User: A tyrosine on one helix, with aspartates and arginines nearby, marks this site on a nucleotidyltransferase domain-containing protein from Eubacteriales.

The target sequence is: MHSTLLSMQTELNSIITQVISSCEAEKIILFGSRSREHYRENSDFDLCIICPSNNKRRTLANLYCNVDSNYPIDFLLYTPTEWRQAVKDVCSFAYAINQEGVVLYGRQCEI

The starting minibinder is: MDEKLIEKQIRSAKKQIRRIFGRENLTFKIKVKRMSDEELEKLVEELESSPNVKIPPELNGMLKISKNGLLVPVYDKNGKIKVLILIDIEVQ

How do they meet?

Expert: All structures and outcomes here are computed, with nothing measured. On the binder's first helix, L5, K8, Q9 and S12 surround that tyrosine, target Y64, while R11, K15 and R19 form salt bridges in the target's acidic patch of D44, D46 and D74. A binder loop carrying P57, E58 and N60 lies by target Y78 and E82.

User: What do E58N and Y75F do?

Expert: Binder E58 touches target L76 and F93 and hydrogen-bonds to target Y78; binder Y75, on the third strand, rests against target R57 and R58. The mutant scores below the start, which remains the working design. No reliable pose emerges, so either the shorter loop side chain or the missing hydroxyl could be responsible.

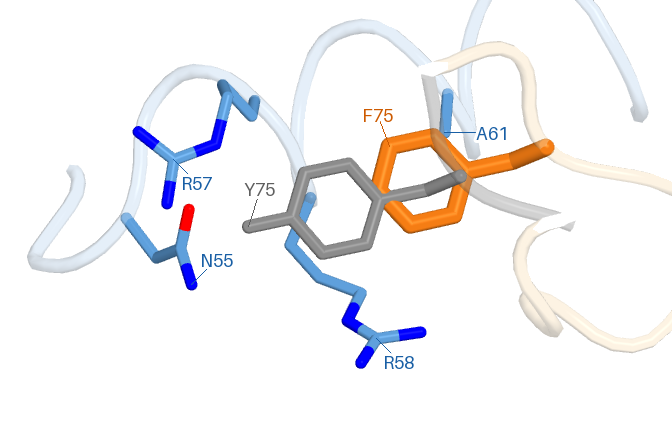
Y75F beside target N55, R57, R58 and A61, with the old side chain gray, the new one orange and target residues blue. Only one of the repeated predictions is pictured each time, with dashes for its possible hydrogen bonds; only those that persist from model to model count as bonds in the text.

User: What about P56A with L84G?

Expert: Neither binder P56, in the loop, nor L84, on the fourth strand, steadily touches the target. This mutant is predicted to bind far more tightly and becomes the working design. The new residues make no steady contact either, but binder Q9 and N60 gain hydrogen bonds to target R57, and binder R23 meets target F93. Binder S12 loses its packing against target Y64, and binder K15 its salt bridge to target D74. Added backbone freedom may let the binder settle differently, though neither swap can be credited alone.

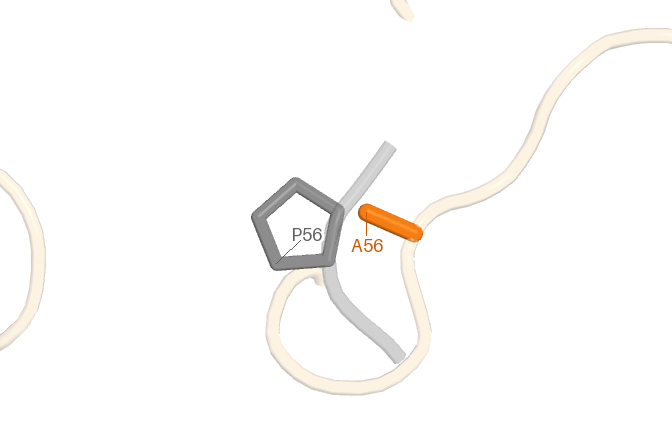
P56A, with no target residue near enough to draw.

User: And I65L with G79D?

Expert: Binder I65, on the second strand, has no steady contact, and loop residue G79 only grazes target R58. The pair outperforms the working design in silico and is carried forward. L65 still has no steady partner, but D79 lies against target R58, and binder V72 gains contact with target R57. An acid beside an arginine plausibly helps, although L65 may contribute.

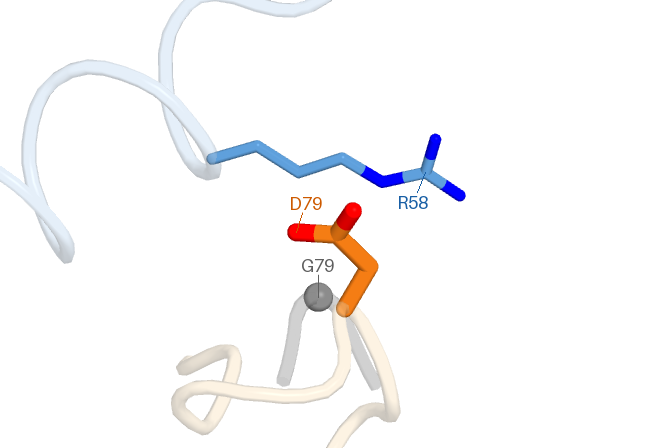
G79D beside target R58.

User: How do D79G and I81F fare?

Expert: Binder D79 touches target R58, while its loop neighbour I81 has no lasting contact. The mutant is a far poorer predicted binder and is dropped. G79 makes a backbone hydrogen bond to target R58 and F81 finds no steady partner. Binder E48 loses a hydrogen bond to target N55, and binder V72 leaves target R57, suggesting a disturbance beyond the loop.

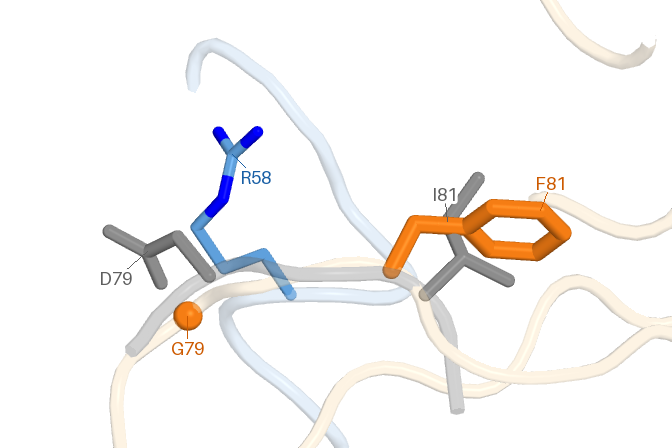
D79G and I81F with target R58.

User: What happens with E58L and P73S?

Expert: In the working design, binder E58 leans on target F93, and binder P73, on the third strand, on target R57. These swaps are expected to reduce affinity sharply, so neither stays. The placement is uncertain; serine may loosen the strand, or leucine may suit the loop poorly.

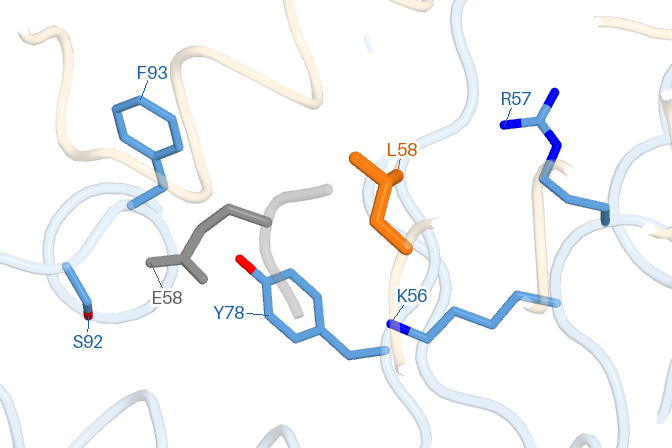
E58L, overlaid on the earlier pose, near target Y78, S92 and F93.

User: And R11D with S12M?

Expert: Binder R11 touches target P72, and binder S12 hydrogen-bonds to target Y64 and D74. The mutant scores far below the working design. Its contacts cannot be trusted, but aspartate brings negative charge toward an acidic patch, and methionine probably cannot replace a small hydroxyl bonded to two partners.

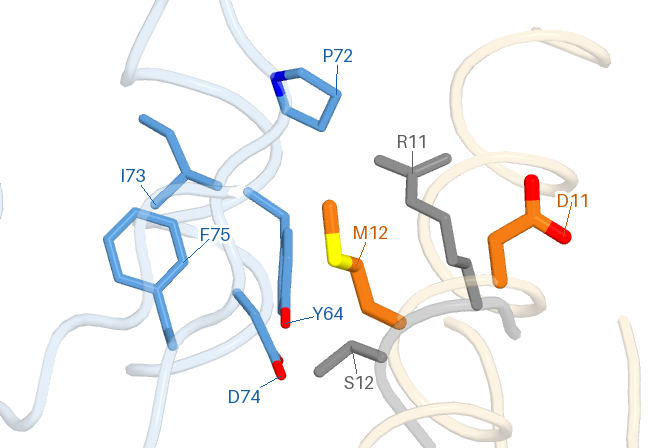
S12M and R11D near target Y64, P72 and D74.

User: What of L5Q with R23I?

Expert: Binder L5 nestles against target Y64 and C65. Farther along the helix, R23 touches target F93 and hydrogen-bonds to the backbone of target C91. Predicted binding is much weaker, with no dependable pose. Glutamine may be too polar for the first spot, and isoleucine's side chain cannot hydrogen-bond at the second.

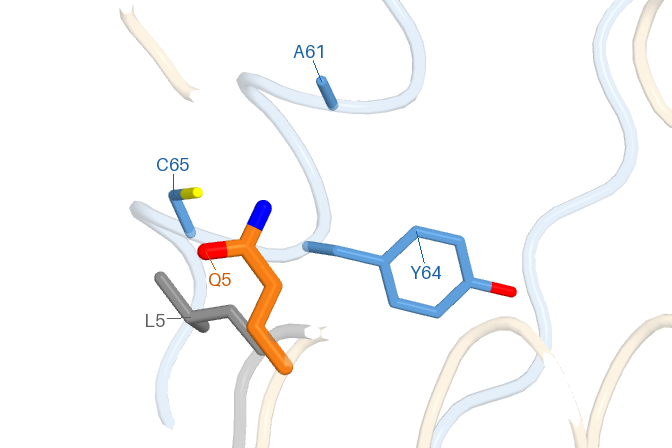
L5Q near target A61, Y64 and C65.

User: Suppose Q9R is paired with Y75F?

Expert: Binder Q9 hydrogen-bonds to target R57 and touches target Y64. Binder Y75 now hydrogen-bonds to target N55 while resting on target R57 and R58. This mutant underperforms badly in silico. R9 keeps only target Y64, and F75 touches target R58 and A61, so both hydrogen bonds disappear. Binder Q16 gains bonds to target D74 and F75, and binder D37 a salt bridge to target R58, but binder K8, E48 and N60 lose contacts. The gains apparently cannot replace the network around target N55 and R57.

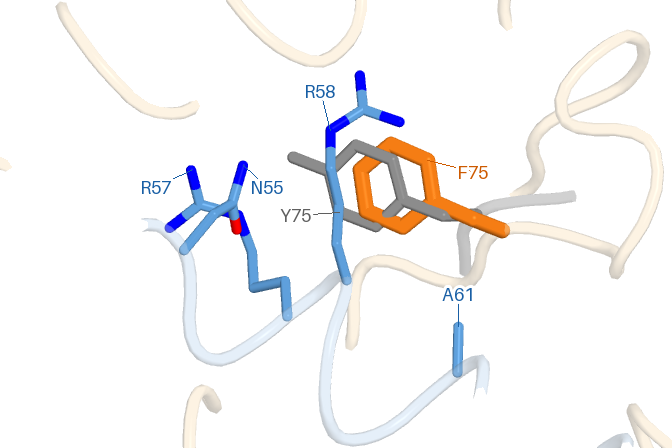
Y75F with target N55, R57, R58 and A61.

User: What do N60M and D79H give?

Expert: Binder N60 hydrogen-bonds to the backbone of target F75 and L77, touches target L76 and has a backbone bond to target R57; binder D79 adjoins target R58. Expected affinity falls steeply, and the pose is unresolved. Methionine lacks the amide that probably pairs with the target strand, and histidine removes the charge facing the arginine.

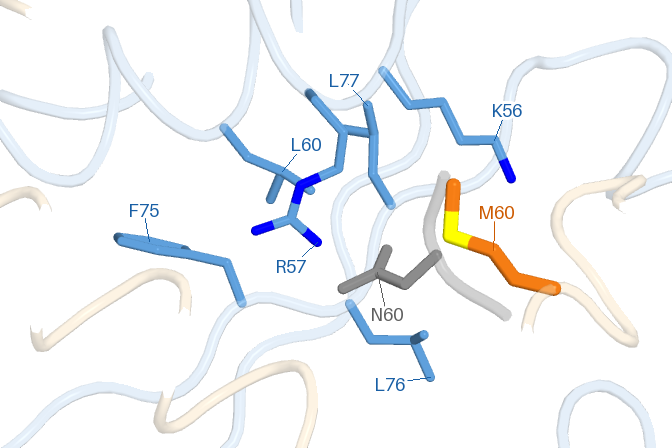
N60M, overlaid on the earlier pose, near target R57, F75, L76 and L77.

User: And Q9M with N60W?

Expert: Both original binder residues bond to target R57, with Q9 also on target Y64 and N60 on the target strand. The result is a much poorer predicted binder with no credible placement. Trading two amides for larger, greasier side chains likely sacrifices hydrogen bonds, and tryptophan may crowd the strand.

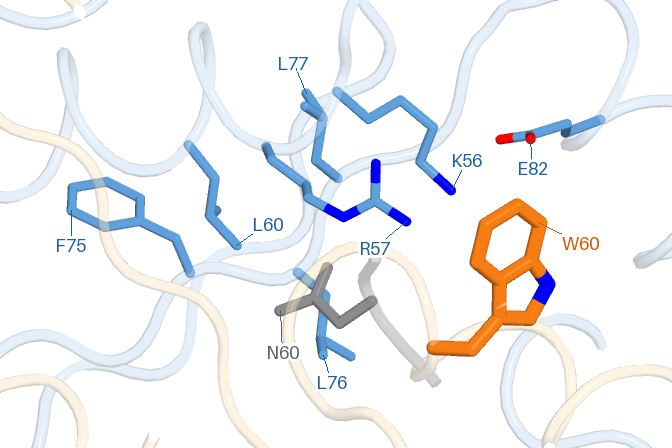
N60W near target R57, F75, L77 and E82.

User: How about K8L and E48Q?

Expert: Binder K8 lies on target Y64, and binder E48, on the second helix, hydrogen-bonds to target N55. The mutant scores below the working design. L8 still covers the tyrosine, but Q48 only brushes the asparagine. That lost bond may explain the drop, though removing lysine's charge could matter too.

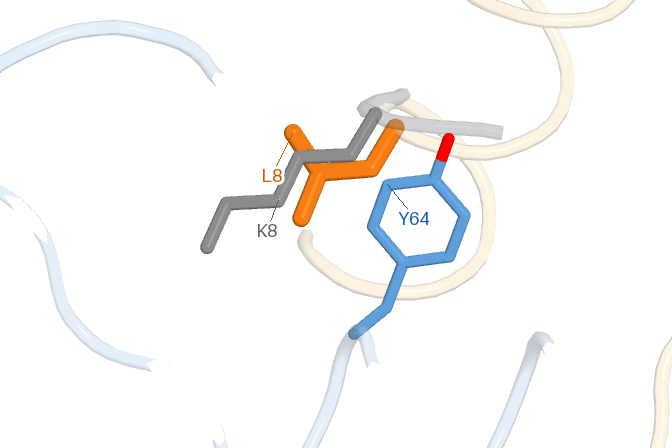
K8L beside target Y64.

User: What follows from S12E and D79R?

Expert: Binder S12 bonds to target Y64 and D74, and binder D79 meets target R58. The mutant is predicted to bind far more weakly. No pose is convincing, but both swaps could cause repulsion, placing acid beside acid and arginine beside arginine.

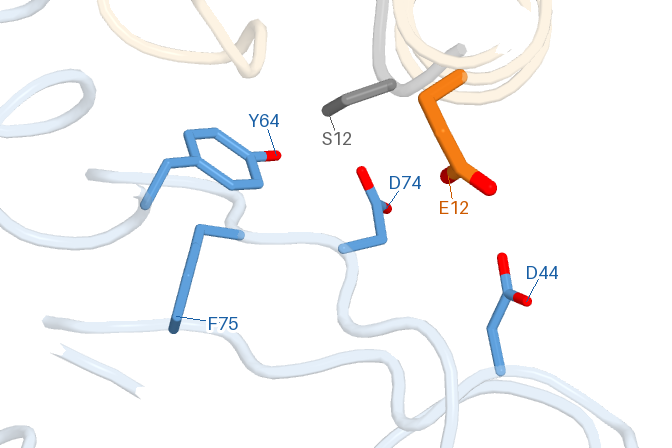
S12E, overlaid on the earlier pose, near target D44, Y64 and D74.

User: And R19K with N60Q?

Expert: Binder R19 bridges target D46 and D74 while lying against target F31 and F93; binder N60 holds the target strand. The pair scores far lower, without a trustworthy pose. Both swaps preserve general chemistry, so exact shape seems to matter at one position or both: lysine lacks arginine's flat, forked tip, and glutamine extends the amide by a carbon.

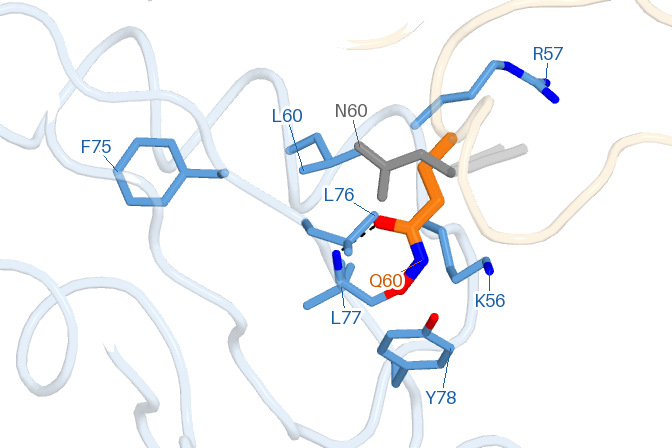
N60Q near target R57, F75, L76 and L77.

User: What about R19Y with D79V?

Expert: Binder R19 joins those target aspartates and phenylalanines, and binder D79 sits by target R58. In silico, the mutant underperforms by a wide margin. Its contacts are uncertain; tyrosine might suit the aromatic rings but cannot form salt bridges, and valine offers the arginine no charge.

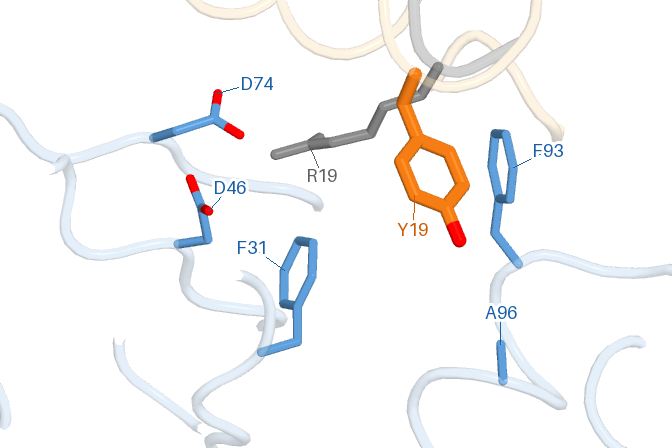
R19Y, overlaid on the earlier pose, near target F31, D46, D74 and F93.

User: How do L5G and Y75E compare?

Expert: Binder L5 covers target Y64 and C65, and binder Y75 spans target N55, R57 and R58. The swaps are expected to reduce affinity greatly, and no clear pose remains. Glycine removes packing and may fray the helix, while glutamate gives up the ring's broad surface despite its complementary charge.

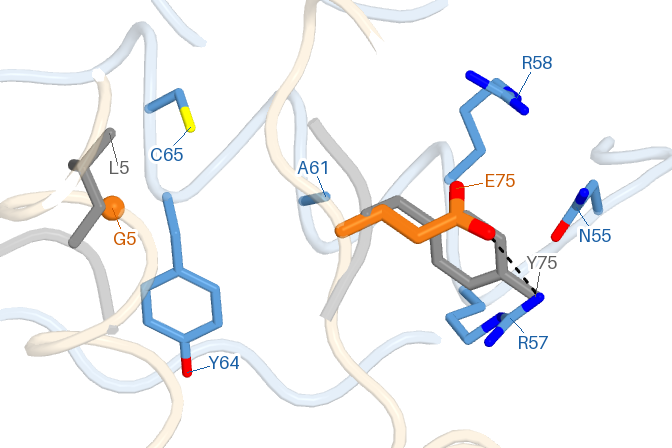
Y75E and L5G with target N55, R57, R58, Y64 and C65.

User: And R23T with N60V?

Expert: Binder R23 reaches target C91 and F93, and binder N60 bonds to target R57, F75 and L77. This mutant scores far below the working design and cannot be placed reliably. Threonine is probably too short to stand in for arginine, and valine has no side-chain hydrogen bonds to offer.

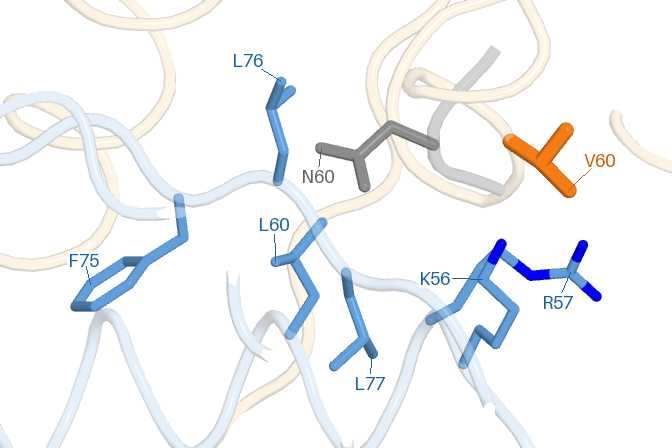
N60V near target R57, F75, L76 and L77.

User: Which design comes out best?

Expert: The working design with P56A, L84G, I65L and G79D scores far above the start and has a confidently predicted interface.

Its sequence is: MDEKLIEKQIRSAKKQIRRIFGRENLTFKIKVKRMSDEELEKLVEELESSPNVKIAPELNGMLKLSKNGLLVPVYDKNDKIKVGILIDIEVQ

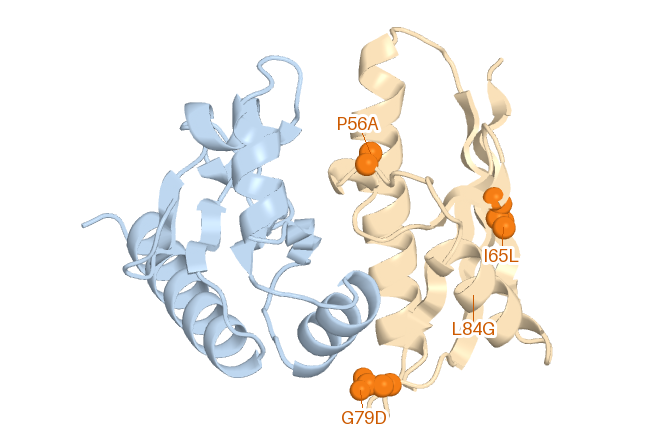
The whole final complex, with the target pale blue, the binder pale orange and side chains changed from the start as orange spheres.

User: What does this target want from a binder?

Expert: The predictions favor a binder helix that surrounds target Y64 with hydrophobic L5, long K8, hydrogen-bonding Q9 and small, polar S12. It continues with positive K15 and R19 at the target's aspartates, and R19 and R23 against target F93. Elsewhere on the binder, they favor N60's short amide along the target strand, Y75's ring and hydroxyl by target N55, R57 and R58, and acidic E48 and D79 facing target N55 and R58 respectively. Small A56 and G84 are favored as a pair, without steady contacts of their own.

The predictions disfavor mutants that add bulk at binder position 12, replace binder R19 or N60, strip hydrogen bonds or bring like charges together. Because the swaps come in pairs, each single-position preference remains an inference.